A single tryptophan stands at one end of this binding site, beside a tyrosine, where flat aromatic surface is open to a partner. The target is a transglycosylase family protein from Burkholderiales, and the chain shown may be one domain of it. In this document, every structure and every binding effect is inferred by computation; none is observed in an experiment.

Target sequence: MDFDATAYRCAPYVAAATARALVRAESDMQPWAIHVSGARLDRQPRTQAEAIVTAAALRAAGWDFDAGLAQINVRNIDRLGVPLERVFDPCTNLGLMQRILGECYWRARQSDCCEQRALREALSCYNAGSLREGLRNGYVARVVHAAGIETSRLRGEIRQSTVFFAGRQIIQEGSKK

The tryptophan is target W106 and its neighbor is target Y105. From there the site runs over a greasy stretch (target L101, L119, L123, V144 and A147), bordered by a loop holding Y13, V14 and A15. It ends near a basic patch that includes R155 and R159. Target E115 is the only acidic residue in the site.

The binder is a 63-residue minibinder. Numbering is sequential along each chain.

Starting design: NKKSEEEKAEIRKELKYLKKRMEELQKQIEEAEKEGNKNLLMKLKFEKFFVENAYEAVKKELQ

Computed backbone of the complex, before any changes:
């Protein structure tokens, strides 16, 4: 995949590079990822079916968790009325990402005159529900860093060659552009 | 110091490219604003935001 193809189809108002930066920061591209607040799973789900069963059990027990490719929080899953079993489908997950990011974007735009700050606050809102907490917890910095890799041809090579930039280690194949 | 003139030239080329991308995105943003296309506006503003941050990061490598 065709991550770009899925993003173009299922989240058309979020550029594929933006979506990829978010998803890498959220789940490292893992479509069945589950992150539980205040706890840690013994291991991550290995299949979509396992992810659905795990998430259903967590919800029934009242845990706070994030689900899937873009780490959609259980409160948003409930609020938006999306069946839990569909949240782990990449297309559905990216569509939810777009919806929530859009809500956060317009909220941040109302409260700030500075474009750079408003966009950082929108990302903070996406992660934490707060215009500020995602700035303090390092999330926004992680997304901006990931997006630099996706946006800059030079930064993309640096990402693939982090060891190369140190100058003394393995030059990895897979750096393209 | 540590960067060759060839490396600095590549960095300057990248800065030029990123700046051109920012200018192009700004024009598209202005058009989307005139049309009232809220969804496209969000898309373009995030794109420009990330290009701006990439530009600043690459610019620091010239130091």
């Amino acid at each position: 995949m065709d991550f770009d193809a899925t993003a173009y189809r299922c989240a058309p108002y979020v550029a594929a590079a933006t979506a990829r930066a978010l998803v890498r920061a959220e789940s490292d591209m893992q479509p069945w990822a589950i992150h539980v607040s205040g706890a840690r799973l013994d291991r991550q789900p290995r299949t979509q079916a396992e992810a659905i069963v795990t998430a259903a059990a967590l919800r029934a027990a009242g845990w706070d968790f994030d689900a899937g490719l873009a780490q959609i929080n259980v409160r948003n899953i409930d609020r938006l009325g999306v069946p839990l079993e569909r949240v782990f489908d990449p297309c559905t997950n990216l569509g939810l990402m777009q919806r929530i990011l859009g809500e956060c974007y317009w909220r941040a735009r109302q409260s700030d005159c500075c474009e750079q700050r408003a966009l950082r606050e929108a990302l903070s809102c996406y992660n934490a529900g707060s215009l500020r907490e995602g700035l303090r917890n390092g999330y926004v910095a992680r997304v901006v860093h990931a997006a630099g890799i996706e946006t800059s041809r030079l930064r993309g090579e640096i990402r693939q060659s982090t060891v190369f930039f140190a100058g003394r280690q393995i030059i990895q194949e897979g750096s393209k552009k | 110091n540590k960067k060759s003139e060839e490396e600095k030239a590549e960095i300057r080329k990248e800065l030029k490219y990123l700046k051109k991308r920012m200018e192009e995105l700004q024009k598209q943003i202005e058009e989307a604003e005139k049309e009232g296309n809220k969804n496209l506006l969000m898309k373009l503003k995030f794109e420009k935001f990330f290009v701006e941050n990439a530009y600043e990061a690459v610019k620091k490598e010239l130091q």

Helix 2 of the binder supplies the modelled interface of this design. Binder K38 lies against target W106, and M42 sits among target Y13, G102 and Y105. F46, F49 and F50 cover the greasy stretch, K45 forms a salt bridge with target E115, and E61 forms one with target R155. This is the first working design, and each round mutates the working design of that moment.

The first round makes L41T/N53F, and the pair is predicted to be strongly damaging, so the working design is unchanged. Both residues are on helix 2. Binder L41 makes only slight contact with target Y105 and W106, while N53 hydrogen-bonds to target R120 and rests against V144. With both mutations the model finds no placement it can trust. Phenylalanine cannot replace the hydrogen bond of asparagine, which may be part of the reason, but the round does not separate the two changes.

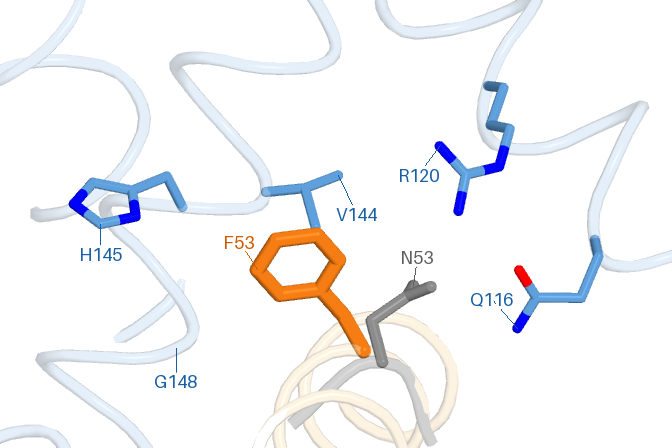
Binder N53F laid onto the earlier pose, with the old side chain in gray, the new one in orange and target residues, including Q116, R120 and V144, in blue. These views use one predicted model apiece and draw its polar contacts as dashes; only those that persist from model to model count as bonds in the text.

E47D/E52M/A57V comes next and is predicted to be damaging, though less severely; it is not kept. Binder E47 packs against target A15, and the shorter aspartate only grazes it. E52 hydrogen-bonds to target Q116, whereas methionine makes just a slight contact there. A57 has no steady target contact before or after. Elsewhere, binder E14 gains contact with target R153 and A54 with G148, while F49 loses L123. The lost polar link at position 52 is a plausible cause, but the mutations are not tested apart.

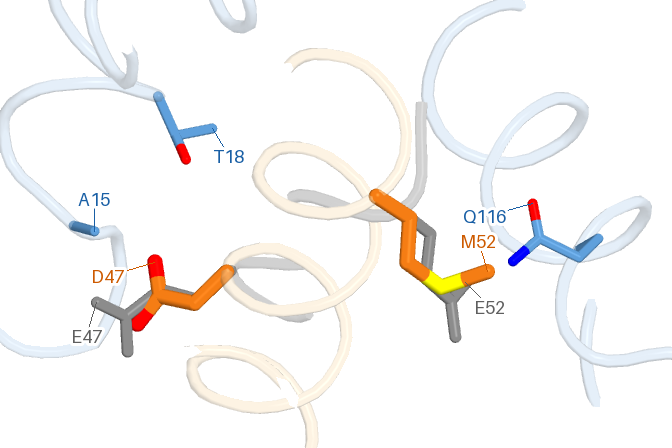
Binder E47D and E52M, drawn with target A15, T18 and Q116.

In the following round E61L, tested alone, is predicted to be strongly damaging, and the working design stands. Binder E61, near the end of helix 2, forms a salt bridge with target R155. Leucine carries no charge to offer that arginine, which probably contributes to the loss of any dependable pose.

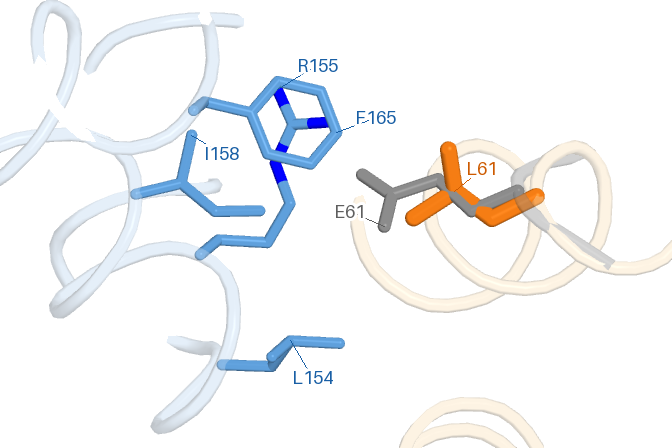
Binder E61L laid onto the earlier pose, near target L154, R155, I158 and F165.

E47I/N53S is likewise predicted to be strongly damaging and is dropped. The working design has binder E47 against target A15, and N53 bonded to target R120 and touching V144. Neither replacement is seen in a reliable pose. Serine is polar but shorter than asparagine, so it may fall short of the same partners; how much isoleucine adds to the damage is unknown.

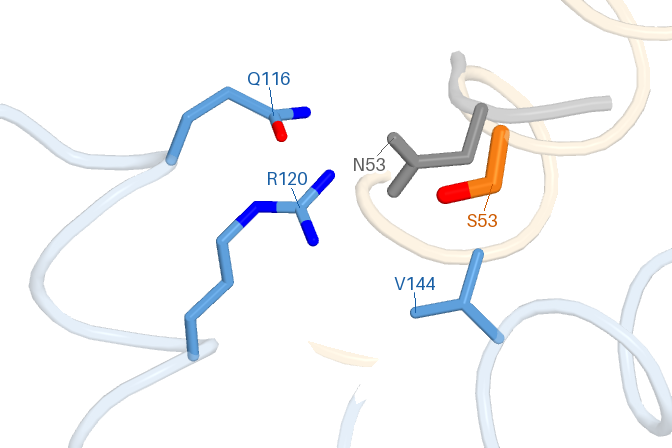
Binder N53S laid onto the earlier pose, with target Q116, R120 and V144.

The next mutation is F50V, again a single change, and it is predicted to be strongly damaging. The working design keeps its phenylalanine, which reaches target T18, L123, V143, V144 and A147 from helix 2. Valine is smaller and has no ring, so it likely leaves part of this surface uncovered, and the model settles on no trustworthy arrangement.

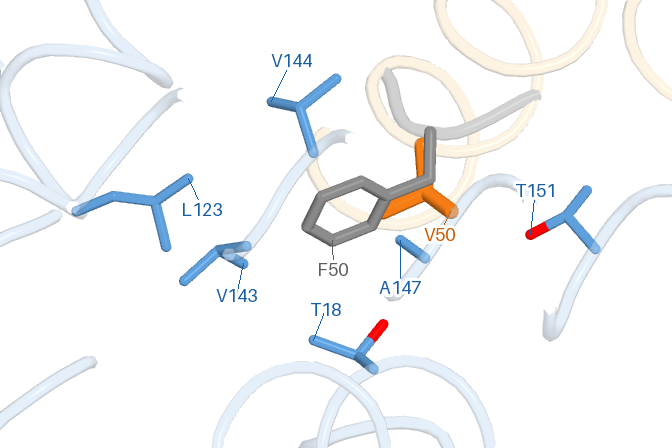
Binder F50V laid onto the earlier pose, near target T18, L123, V143, V144, A147 and T151.

For N53P the prediction is strongly damaging as well, and the mutation is not carried forward. Here binder position 53 changes alone, so the result belongs to it. Asparagine's hydrogen bond to target R120 and its contact with V144 have no dependable counterpart in the variant. Proline also tends to disrupt a helix, and the likely harm therefore extends beyond one side chain.

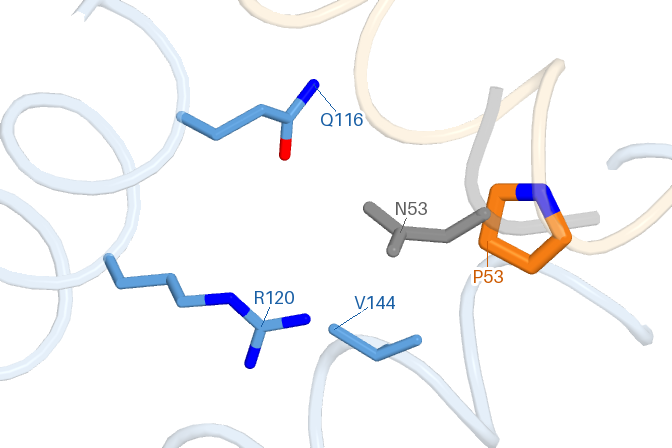
Binder N53P with target Q116, R120 and V144.

F49T is tested alone, and it too is predicted to be strongly damaging, leaving the working design as it was. Binder F49 lies across target Q116, L119, R120, L123 and V144. Threonine is smaller and more polar, a poor substitute on a largely greasy surface, which may be why no convincing pose appears.

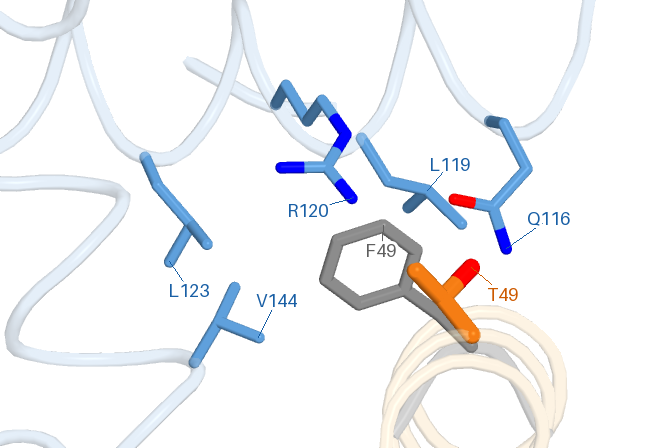
Binder F49T laid onto the earlier pose, with target Q116, L119, R120, L123 and V144.

The round that combines E47L/E61D is predicted to be strongly damaging and is set aside. Binder E47 gives up its glutamate beside target A15, while E61 is exchanged for a shorter acid facing target R155. Aspartate keeps the negative charge but has less reach, which may weaken the salt bridge. The model gives no firm pose, and the share of each mutation stays open.

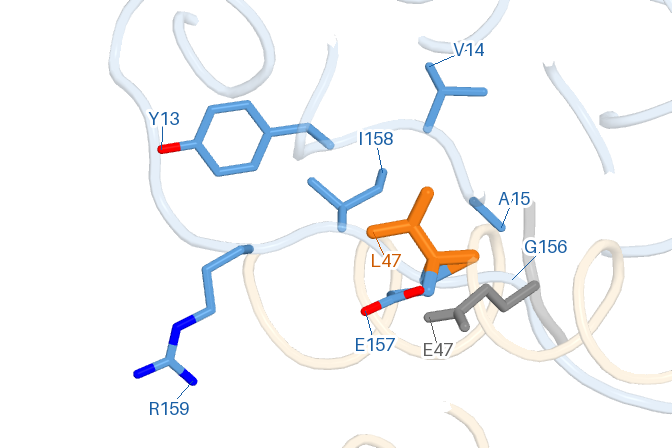
Binder E47L, with nearby target residues including Y13, V14, A15 and R159.

M42L looks like a mild exchange of one greasy side chain for another, yet it is predicted to be strongly damaging. The working design retains binder M42, which packs against target Y13, G102 and Y105 from helix 2. The variant has no reliable pose, and the contacts alone do not explain why so similar a residue should cost so much.

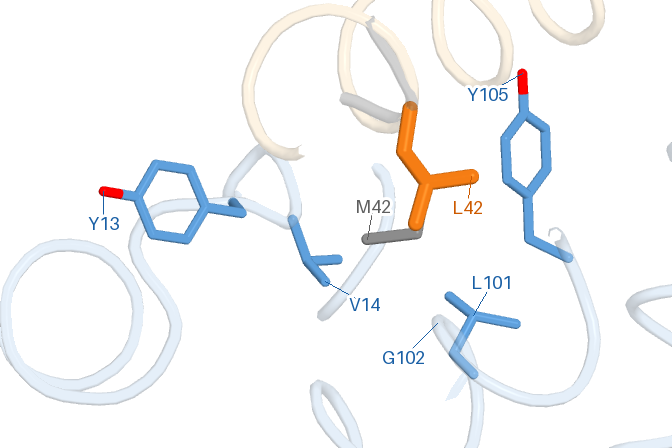
Binder M42L laid onto the earlier pose, near target Y13, V14, L101, G102 and Y105.

K13A moves the work to helix 1 and is predicted to be advantageous, so it enters the working design. Neither binder K13 nor its alanine replacement has a steady target contact. Other contacts shift: binder E14 now packs on target S152, and N53 adds a hydrogen bond to Q116. Removing a positive charge near the target's arginines might help, but the contacts give no direct proof.

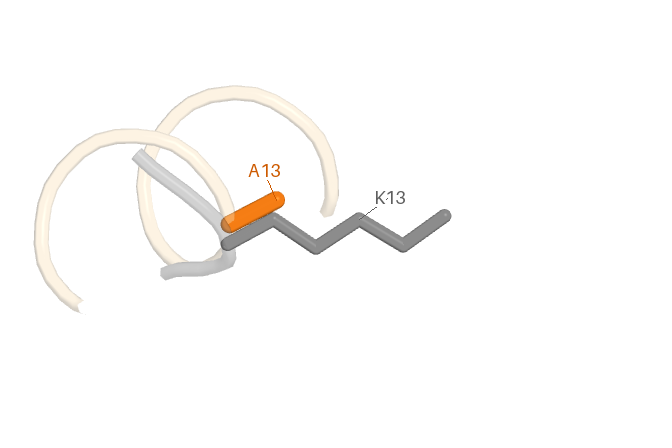
Binder K13A, where no target residue is close enough to be drawn.

On this new background, F46Q/N53E is predicted to be strongly damaging and is rejected. Binder F46 lies on target L101, Y105, L119 and L123, while N53 hydrogen-bonds to both Q116 and R120 and touches V144. No dependable pose remains. Glutamine is polar where the surroundings are mostly greasy, a likely problem, although N53E could share the blame.

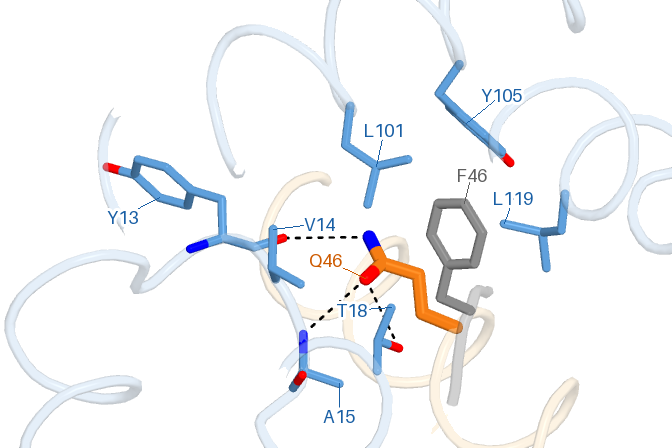
Binder F46Q, with target residues including A15, T18, L101, Y105 and L119.

E14D/F46Q repeats one of those changes with a different partner and is also predicted to be strongly damaging; neither mutation is retained. Binder E14, on helix 1, hydrogen-bonds through its side chain to target S152 and to the backbone of R153, and it packs on S152, R153 and L154. F46 again covers the greasy patch. The polar glutamine is a reasonable suspect, but this round alone cannot clear E14D.

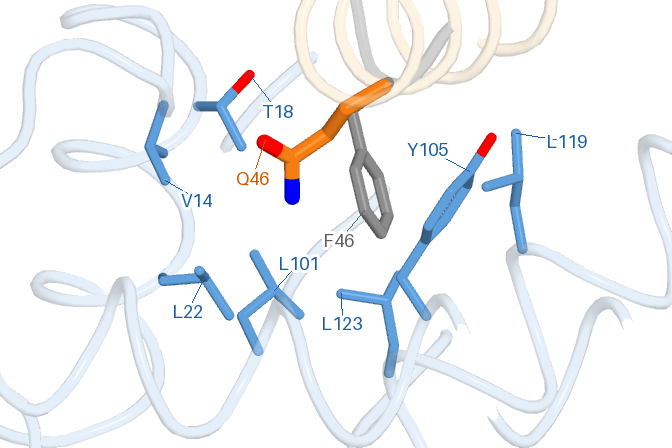
Binder F46Q laid onto the earlier pose, near target T18, L101, Y105, L119 and L123.

E14D/L40M/F50H is predicted to be strongly advantageous, and all three mutations join the working design. Binder D14 forms a salt bridge with target R155 in place of the earlier contacts of E14. H50 hydrogen-bonds to target T18 and keeps A147, giving up the wider greasy contact of F50. Position 40 grazes target Y13 before and after. Binder Y17 also gains R155 and M42 gains L101, while F46 loses Y105, F49 loses L123 and N53 loses its bond to R120. The new polar links probably outweigh those losses, but the round does not divide the credit.

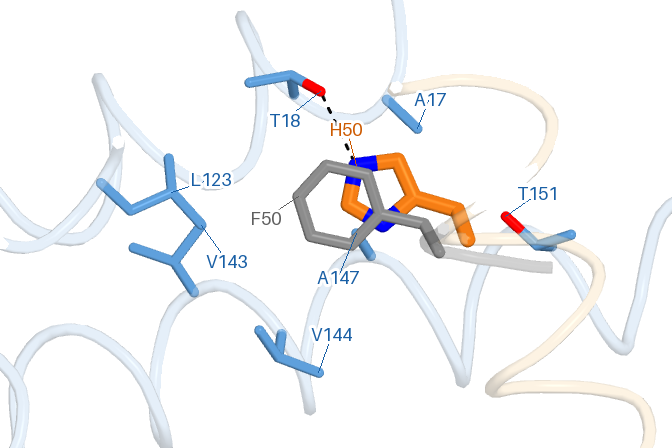
Binder F50H with target A17, T18, L123, V143, V144, A147 and T151.

H50F then restores the phenylalanine by itself, and in this background it is predicted to be strongly damaging. The working design keeps binder H50, with its hydrogen bond to target T18 and its contact with A147. Phenylalanine cannot make that bond, which may explain the loss of a reliable pose. The test shows that the gain now in place depends on histidine, without showing that histidine produces all of it.

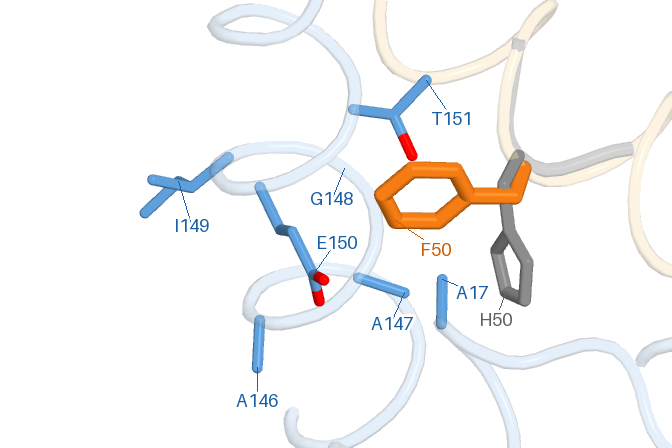
Binder H50F laid onto the earlier pose, near target A17, A147, G148 and T151.

The pair L18M/E47I is predicted to be strongly damaging and goes no further. Binder L18, on helix 1, makes only a slight contact with target T151, while E47 packs on A15. Neither new residue appears in a trustworthy pose. These modest contacts do not account for the size of the loss, and the two effects remain entangled.

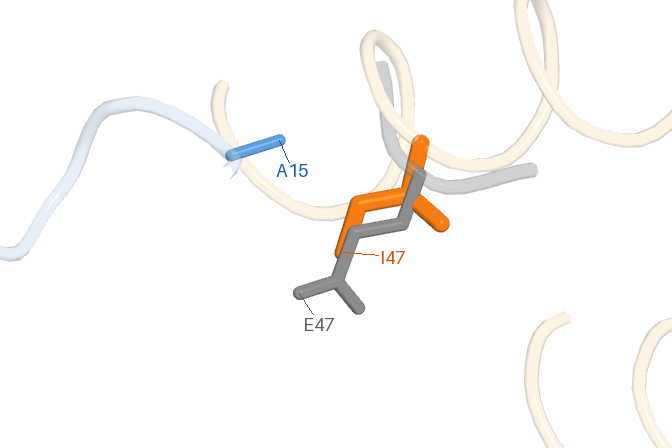
Binder E47I laid onto the earlier pose, beside target A15.

M42S, a lone mutation, is predicted to be strongly damaging, and binder M42 stays. Methionine packs on target Y13, L101, G102 and Y105; serine has no steady contact, and the whole binder is modelled in a different pose. A small polar side chain probably gives too little greasy surface to hold this end of helix 2 in place.

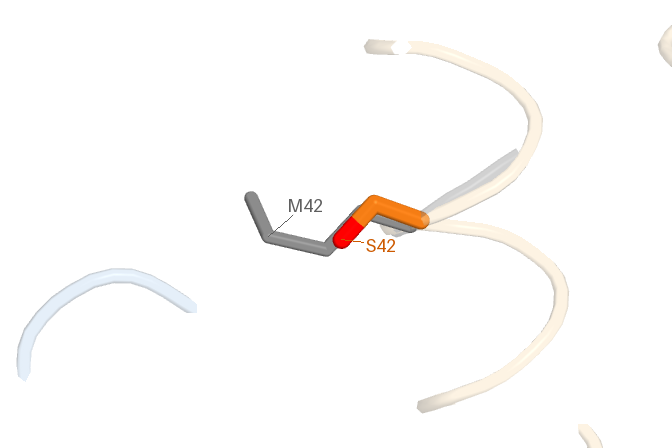
Binder M42S, with the old binder laid onto the new pose and no target residue close enough to be drawn.

Y17F/M42F is predicted to be advantageous, and both mutations are carried forward. On helix 1, binder F17 keeps target L154 and R155 and adds I158. On helix 2, F42 keeps every contact of M42 and adds target V14. Binder L41 now packs on W106, and F46 regains T18. A larger aromatic residue between target Y13 and Y105 is a likely benefit, though the separate effect of Y17F is unknown.

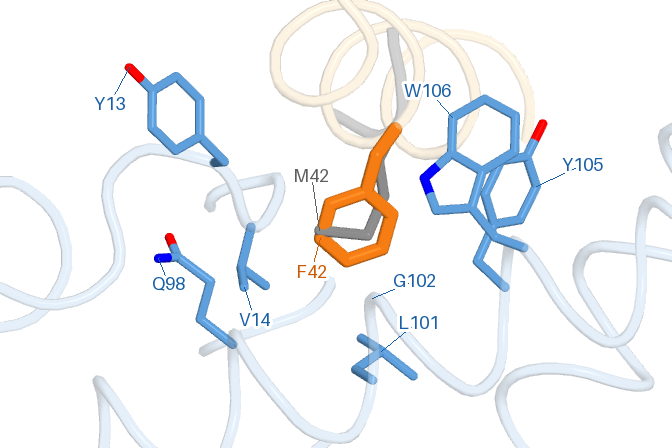
Binder M42F with target Y13, V14, Q98, L101, G102, Y105 and W106.

This last working design is the best overall, and it is predicted to be far better than the starting design. It carries K13A, E14D, Y17F, L40M, M42F and F50H.

Final design: NKKSEEEKAEIRADLKFLKKRMEELQKQIEEAEKEGNKNMLFKLKFEKFHVENAYEAVKKELQ

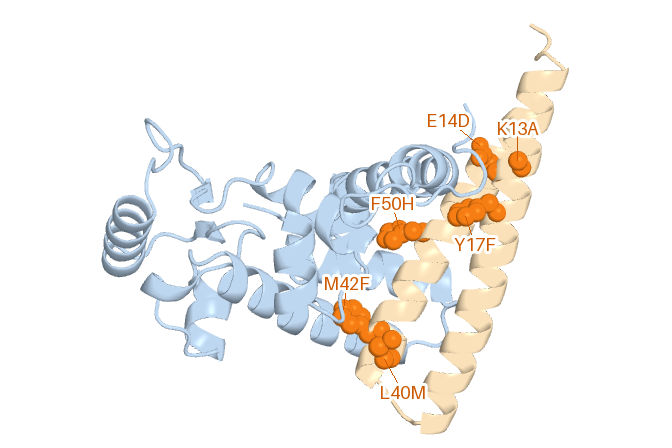
The whole final complex, with the target in pale blue, the binder in pale orange and the side chains that differ from the start as orange spheres.

Taken together, the predictions favor a binder whose helix 2 lays a greasy, largely aromatic face along this target. Position 42 needs a large greasy side chain. Phenylalanine arrives there in a favorable pair, whereas leucine and serine each fail alone, so bulk and shape both seem to matter. Position 49 favors phenylalanine over threonine. Position 46 also appears to need its phenylalanine, since glutamine fails in two different pairs, though never alone.

Position 50 depends on its background. Phenylalanine serves the starting design better than valine, but histidine, bonded to target T18, is strongly preferred once the other changes are present.

Polar positions call for equal care. Asparagine at 53 is favored over every replacement tried; proline fails alone, while phenylalanine, serine and glutamate fail only in company. Glutamate at 47 is the safer choice beside target A15, again with doubt, because its replacements are always paired with others. K45 is untested, but its modelled salt bridge with target E115 is a reason to keep it.

The basic end of the target favors acids on the binder. In the final model, E10 pairs with target R155 and R159, and D14 with R155. E61 matters in the starting design, where leucine is strongly damaging, but it has no listed contact in the final one. What the predictions advise against is small or polar residues on the greasy face, proline within helix 2, and the loss of acids that face the target's arginines.